Interviewer: The target is a CobE/GbiG C-terminal domain-containing protein from Acetobacteraceae.

Target sequence: MIVGGLGCRLEASPEAMVEVVKQAIATWGLPHCFAVPPFRARHAAVQAVAQFFSLPVRTVDLLALASAQPRCLTHSERARITMGFGSIAEGCALAALGPQGRLLGARLAGEGVTCAFATRAGRVFSR

Starting binder: MSKKDLKILKKYIKFFRRNWKAYKKNPSKFLSPDEFAEILANLEYLYAAAAAAAAADEDDSDSEQ

Modelled complex:
Amino acid sequence: MIVGGLGCRLEASPEAMVEVVKQAIATWGLPHCFAVPPFRARHAAVQAVAQFFSLPVRTVDLLALASAQPRCLTHSERARITMGFGSIAEGCALAALGPQGRLLGARLAGEGVTCAFATRAGRVFSR
Amino acid sequence: MSKKDLKILKKYIKFFRRNWKAYKKNPSKFLSPDEFAEILANLEYLYAAAAAAAAADEDDSDSEQ
Repeated sequence: MIVGGLGCRLEASPEAMVEVVKQAIATWGLPHCFAVPPFRARHAAVQAVAQFFSLPVRTVDLLALASAQPRCLTHSERARITMGFGSIAEGCALAALGPQGRLLGARLAGEGVTCAFATRAGRVFSR
Repeated sequence: MSKKDLKILKKYIKFFRRNWKAYKKNPSKFLSPDEFAEILANLEYLYAAAAAAAAADEDDSDSEQ
């Protein structure tokens, strides 16, 4: 099971998010679902990704997101200083899979958007 | 839930409480003021639920309310 975590700024464009997810899919394969924080579930960029790829979006609770932060590969200093969470995309992917989740790689970034895929431990073989 | 979960939640709650007034005045491109307030409320809700669960385990009584 592969989960695609998504992060974005308030003004992120739907096109920018679709493009970064295309890059992630080219790198790590097709995810089974996307994962976002509760406050991004209705964002236009997130909705566009769900529609374009015909994949479900799930929300992760904020405790799970917070608990996943030490397991993230990268952190945005600006995001951490501004809203306490330095790794939204990576954190959401890990939070969706629980403690056995492992990142397939560091987040990919576009204009105001980020994307990171994760899978369960022992399934890190990607093509 | 664990005592580690409560510690994590309290850390984030303190961050959001400390920064709320400044954030309302100069919001970032990451969150609106309403989203900032919603995050804080969600964290406080999670903390209260975890604290209640921890108290119930510690008390081990029939009057778990």

Designer: Every structure and outcome here is computed rather than measured, with the verdicts on binding drawn from how the predicted interfaces are rated.

Interviewer: What does L43F, in the binder's second helix, do?

Designer: It is predicted to be neutral. Leucine rests against target L62, and phenylalanine keeps that contact while reaching target F85. Binder Y12 also gains a hydrogen bond to the backbone of target G84, but binder F16 leaves target F85 and binder F30 leaves target T82. The gains and losses may cancel. The starting design remains the parent, on which the next change is made.

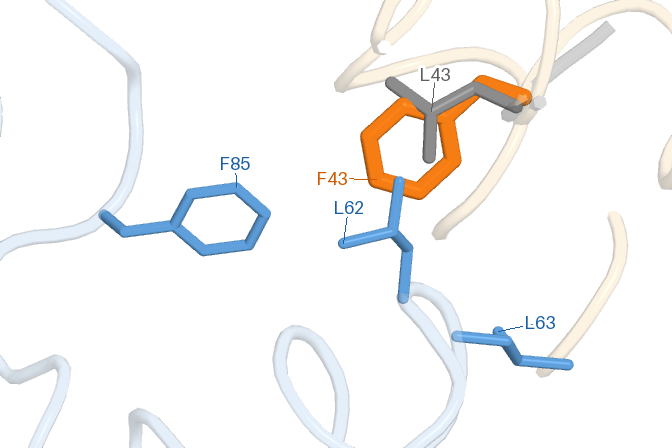
L43F beside target L62, L63 and F85, with the old side chain gray, the new one orange and the target's residues blue. Here and below, any dashes link polar atoms that lie close in one sampled model; the text counts only contacts that most of the models share.

Interviewer: How about Y12I, in the first helix?

Designer: That is predicted to be strongly deleterious. The parent's tyrosine lies against target A66, G84 and F85, whereas the isoleucine design has no reliable placement on the target. A short, branched side chain probably cannot cover the same surface as the long, flat ring. Tyrosine stays.

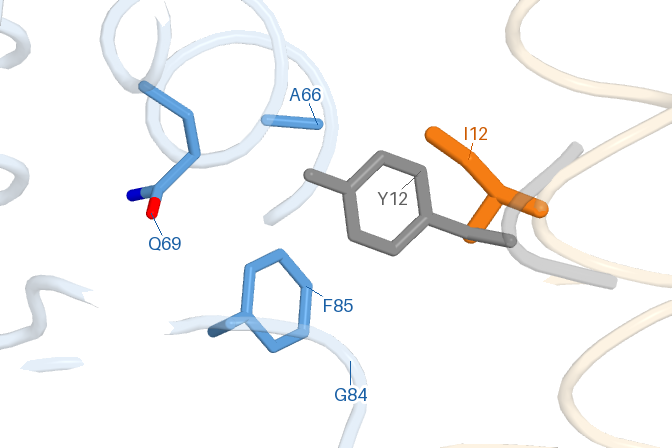
Y12I, laid onto the parent's pose, with target A66, Q69, G84 and F85.

Interviewer: And E35A, in the second helix?

Designer: The modelled interaction gets much weaker. Glutamate forms a salt bridge with target R40, and alanine has neither the charge nor the reach to replace it. The binder's position becomes uncertain, which suggests that this charge pair helps hold it in place. The change is dropped.

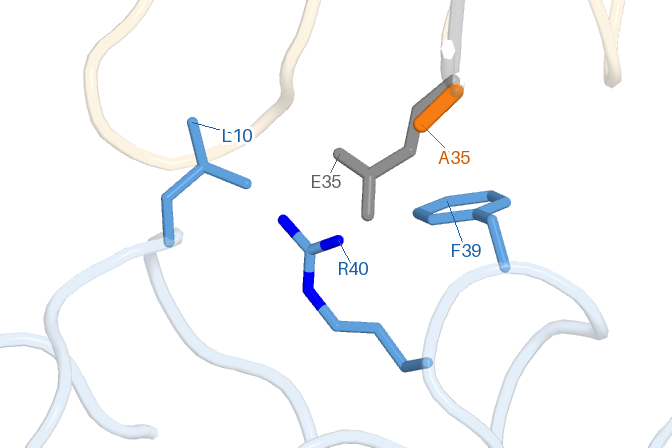
E35A, superimposed on the parent's pose, near target L10, F39 and R40.

Interviewer: What happens with E35D?

Designer: It is predicted to be harmless. Aspartate is one carbon shorter than glutamate, yet it still pairs with target R40 and also touches target F39. Taken with the alanine result, this suggests that the negative charge matters more than the exact length. With no advantage to aspartate, the parent keeps E35.

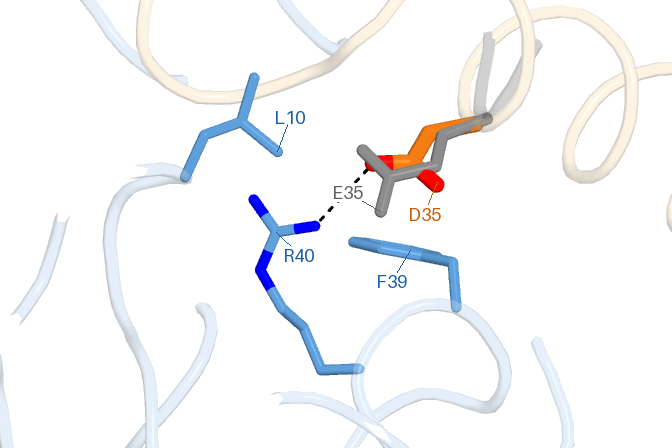
E35D with target L10, F39 and R40.

Interviewer: How does L43A fare?

Designer: It is predicted to be very harmful. Leucine reaches target L62, but with just a methyl group there, the complex has no dependable pose. Since phenylalanine is tolerated, the likely requirement is enough hydrophobic bulk to meet the target, with some freedom in shape. L43 is retained.

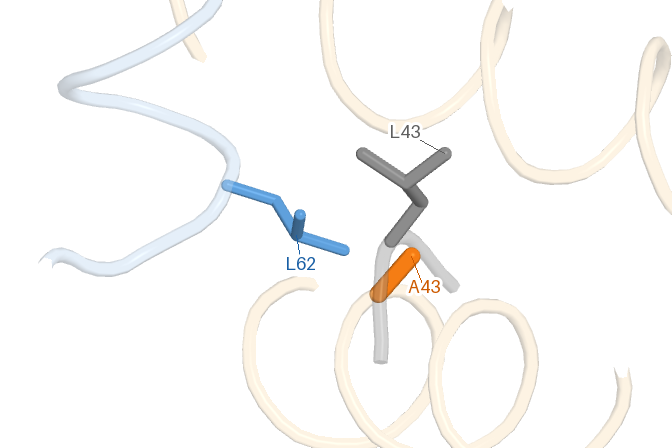
L43A opposite target L62.

Interviewer: What about K29R, in the loop between the helices?

Designer: The modelled interaction is essentially unchanged. The parent's lysine sits near target R9, putting like charges together, while its backbone forms a hydrogen bond with the backbone of target L10. Arginine preserves both the bond and the charge mismatch, so a similar result makes sense. The parent stays as it is.

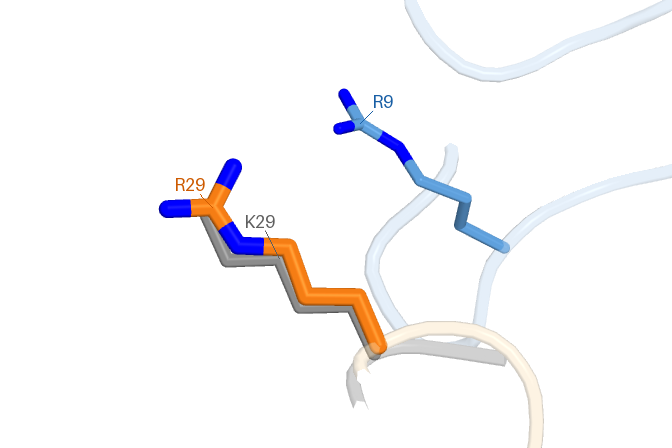
K29R next to target R9.

Interviewer: What comes of Y12M?

Designer: The change is predicted to be harmful, and it is set aside. Methionine is long and hydrophobic, but it is flexible and lacks the broad face that tyrosine presents to target A66, G84 and F85. The binder cannot be placed with confidence, so I can only infer that hydrophobic character alone is insufficient here.

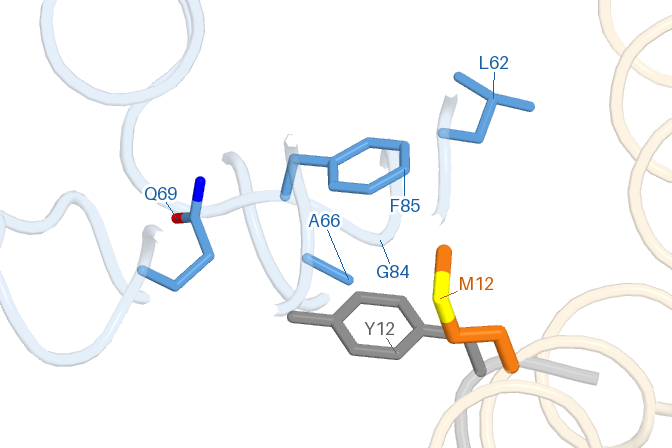
Y12M among target L62, A66, Q69, G84 and F85.

Interviewer: And Y12F?

Designer: The modelled interaction gets weaker, and the pose is again uncertain. Phenylalanine keeps the ring and removes only the hydroxyl, so that group seems to matter, and isoleucine and methionine lack it too. The hydrogen bond from Y12 to target G84 in the L43F design hints at a polar role, but it is absent from the parent, so the contacts do not settle the reason. Tyrosine remains.

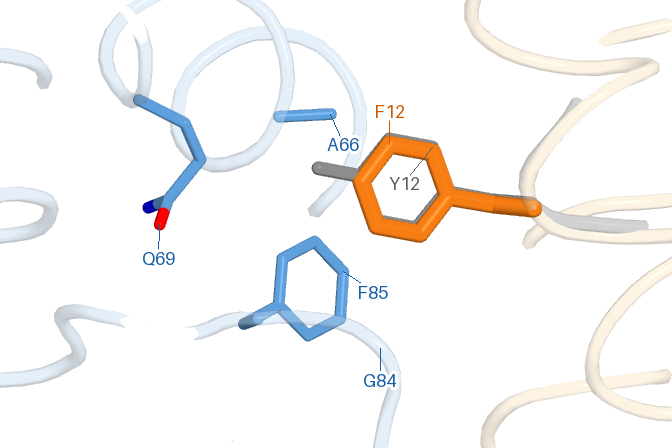
Y12F with target A66, Q69, G84 and F85.

Interviewer: What is the effect of L46Y, further along the second helix?

Designer: It is predicted to be deleterious. Leucine only grazes target L62 and L63, and the tyrosine design yields no trustworthy arrangement of the two proteins. A larger, more polar side chain may fit poorly beside those leucines, though there are no reliable new contacts to confirm that. The parent keeps L46.

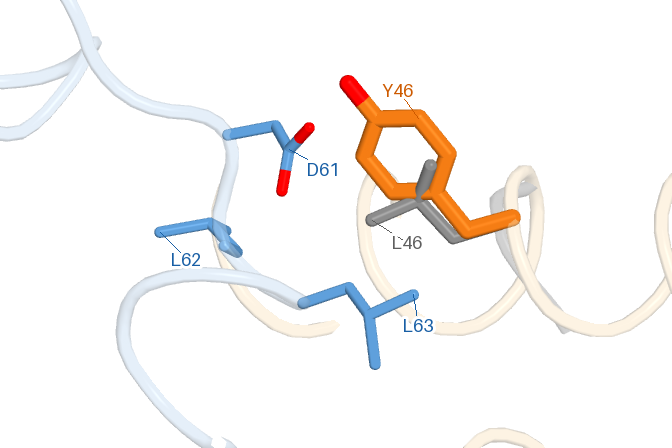
L46Y near target D61, L62 and L63.

Interviewer: How does D5L, near the start of the first helix, turn out?

Designer: The modelled interaction weakens. Aspartate and leucine both sit against target L63, but in the new design binder I8 loses contact with target S67. One might expect a leucine to suit a leucine neighbour, yet it finds no additional partner. A small shift of the helix could account for the cost. D5 stays.

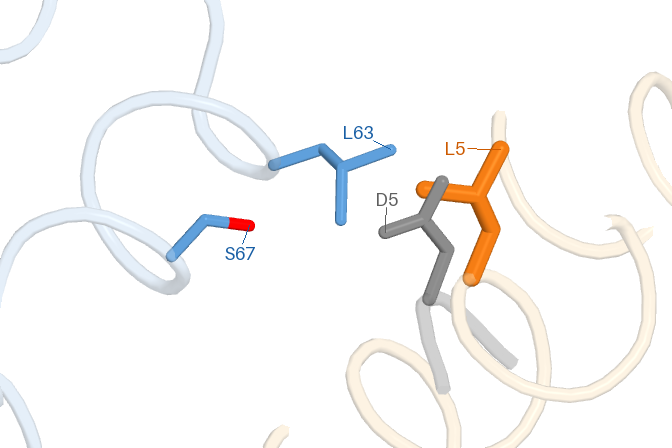
D5L beside target L63 and S67.

Interviewer: What does K29E do?

Designer: It is predicted to be highly beneficial. Where lysine puts a positive charge near target R9, glutamate lies against that arginine and forms a salt bridge with target R78. The backbone hydrogen bond to target L10 survives, although binder F30 loses its contact with target T82. Since arginine at this position makes no difference, the gain most likely comes from reversing the charge, which turns repulsion into attraction. This design becomes the parent.

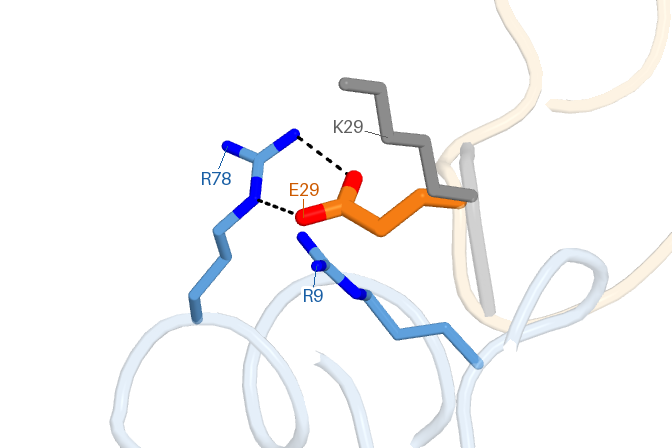
K29E with target R9 and R78.

Interviewer: On that parent, what about F30E, the next residue in the loop?

Designer: The modelled interaction becomes far weaker. Phenylalanine nestles among target R9, R78, A79 and M83. Glutamate keeps only the M83 contact and the backbone hydrogen bond to target R40. Its neighbours suffer too: binder S28 leaves target T82, and binder E29 loses both its contact with R9 and its salt bridge to R78. The ring apparently seats the whole loop, so nearby arginines are not reason enough to add an acid. F30 is kept.

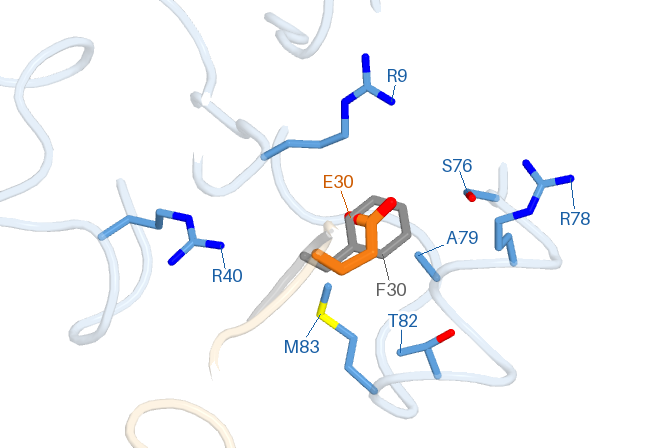
F30E surrounded by target R9, R40, S76, R78, A79, T82 and M83.

Interviewer: And L9I, in the first helix?

Designer: That is predicted to be harmful. Both side chains touch target L63, and no other contacts shift, so they offer no explanation. Isoleucine branches closer to the backbone and is less favorable in helices, which might contribute. The parent holds on to leucine.

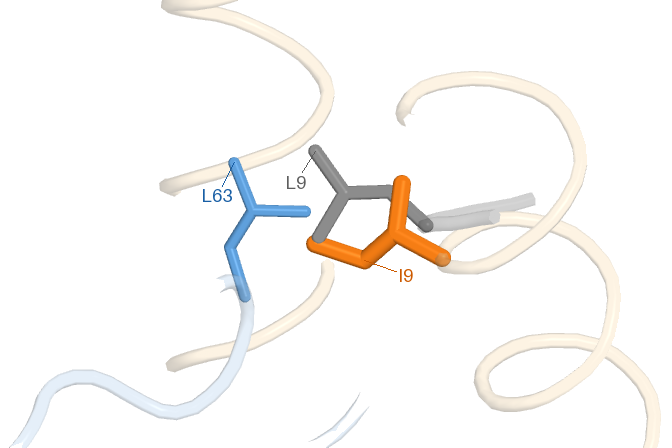
L9I against target L63.

Interviewer: What happens with F15G, in the same helix?

Designer: It is predicted to be severely deleterious. Phenylalanine covers target I81, T82, M83 and G84, while glycine makes no lasting contact. Binder F16 picks up target G84 and binder N19 forms a hydrogen bond to the backbone of target I81, but binder F30 loses target A79. The new contacts seem a poor substitute for the ring, and glycine may also loosen the helix. The change is discarded.

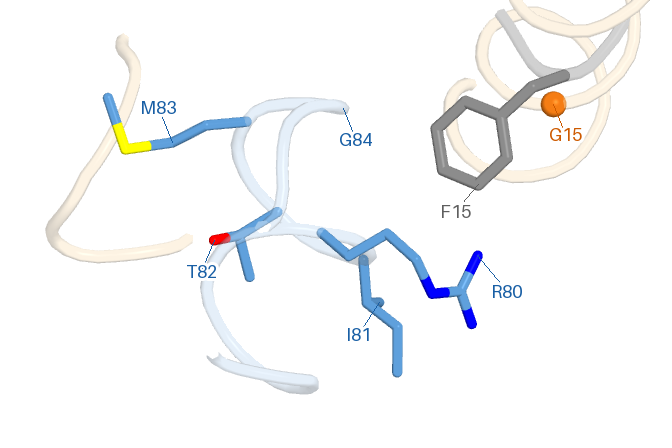
F15G alongside target R80, I81, T82, M83 and G84.

Interviewer: How about I39N, in the second helix?

Designer: It is predicted to be helpful. Asparagine touches the same target residues as isoleucine, F39 and L62, so the visible differences lie elsewhere. Binder E35 now meets target F39, and binder L46 settles against target L62 and L63, while binder F16 gives up target M83 and binder N42 gives up target L62. The helix may sit a little differently, but the contacts do not show why a polar residue is preferred. The change is carried forward, making K29E/I39N the parent.

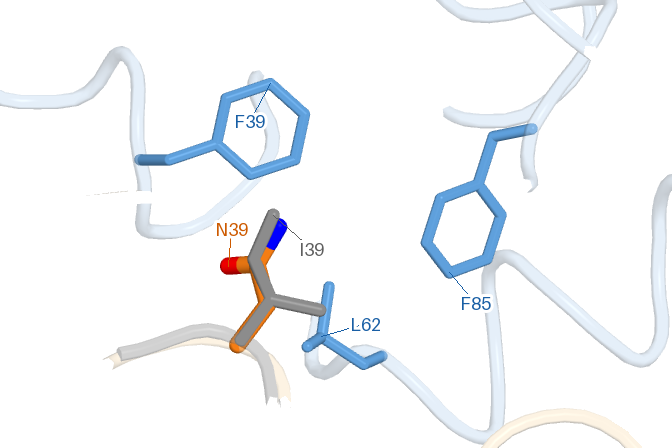
Binder change I39N with target F39, L62 and F85.

Interviewer: What does F30Y do in the loop?

Designer: The prediction is neutral. Like phenylalanine, tyrosine fits against target R9, R78, A79 and M83 and makes the backbone hydrogen bond to target R40. Set beside the glutamate result, this suggests that the aromatic ring is what counts, with the hydroxyl merely tolerated. The parent is unchanged.

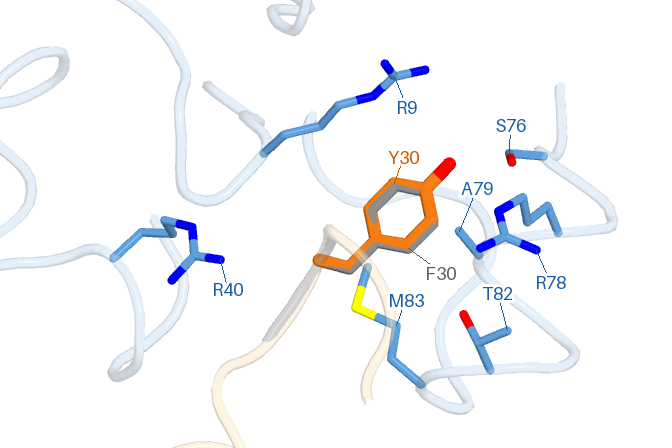
F30Y among target R9, R40, S76, R78, A79, T82 and M83.

Interviewer: And Y12M, this time on the K29E/I39N parent?

Designer: The modelled interaction gets weaker, though now there is a pose to examine. Tyrosine touches target A66 and F85 in this parent, and methionine touches both plus G84. However, binder I8 loses target A66, and binder L46 loses target L62 and L63. Methionine seems to reach the patch without supporting the surrounding packing as tyrosine does. The change is not kept.

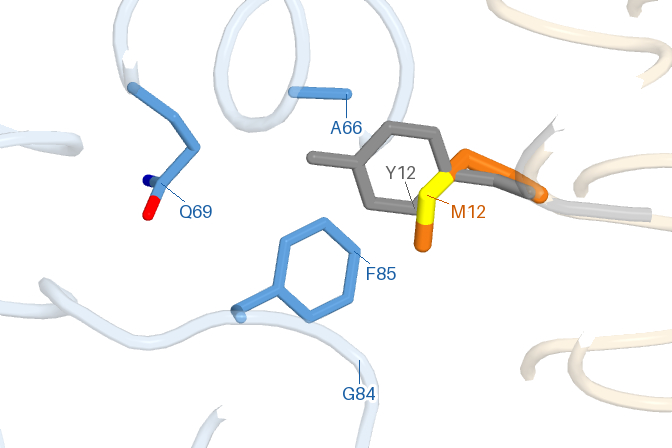
Y12M with target A66, Q69, G84 and F85.

Interviewer: Which design comes out best overall?

Designer: K29E/I39N does. Its modelled interaction is much stronger than that of the starting design, and its interface is predicted with confidence.

Final binder: MSKKDLKILKKYIKFFRRNWKAYKKNPSEFLSPDEFAENLANLEYLYAAAAAAAAADEDDSDSEQ

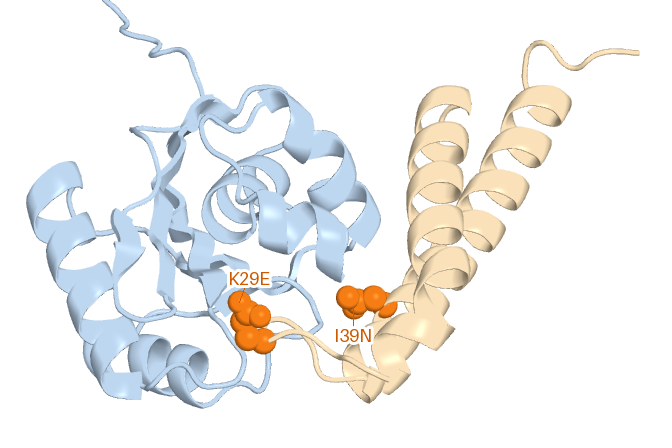
The whole final complex, with the target pale blue, the binder pale orange and the changed side chains, E29 and N39, as orange spheres.

Interviewer: So what does this target want from a binder?

Designer: The predictions favor acids facing its arginines: glutamate at binder position 29, by target R9 and R78, and glutamate or aspartate at 35, by target R40. They also favor rings along the target stretch from R78 to F85, with phenylalanine or tyrosine at binder position 30, phenylalanine at 15, and specifically tyrosine at 12, which also meets target A66.

Around target L62 and L63, the predictions favor leucine at binder positions 9 and 46, leucine or phenylalanine at 43, aspartate over leucine at 5, and asparagine over isoleucine at 39. They argue against a positive charge at 29, an acid at 30, and stripping the side chain from 15, 35 or 43. Extra bulk at 46 is disfavored too, as are even the conservative changes Y12F and L9I.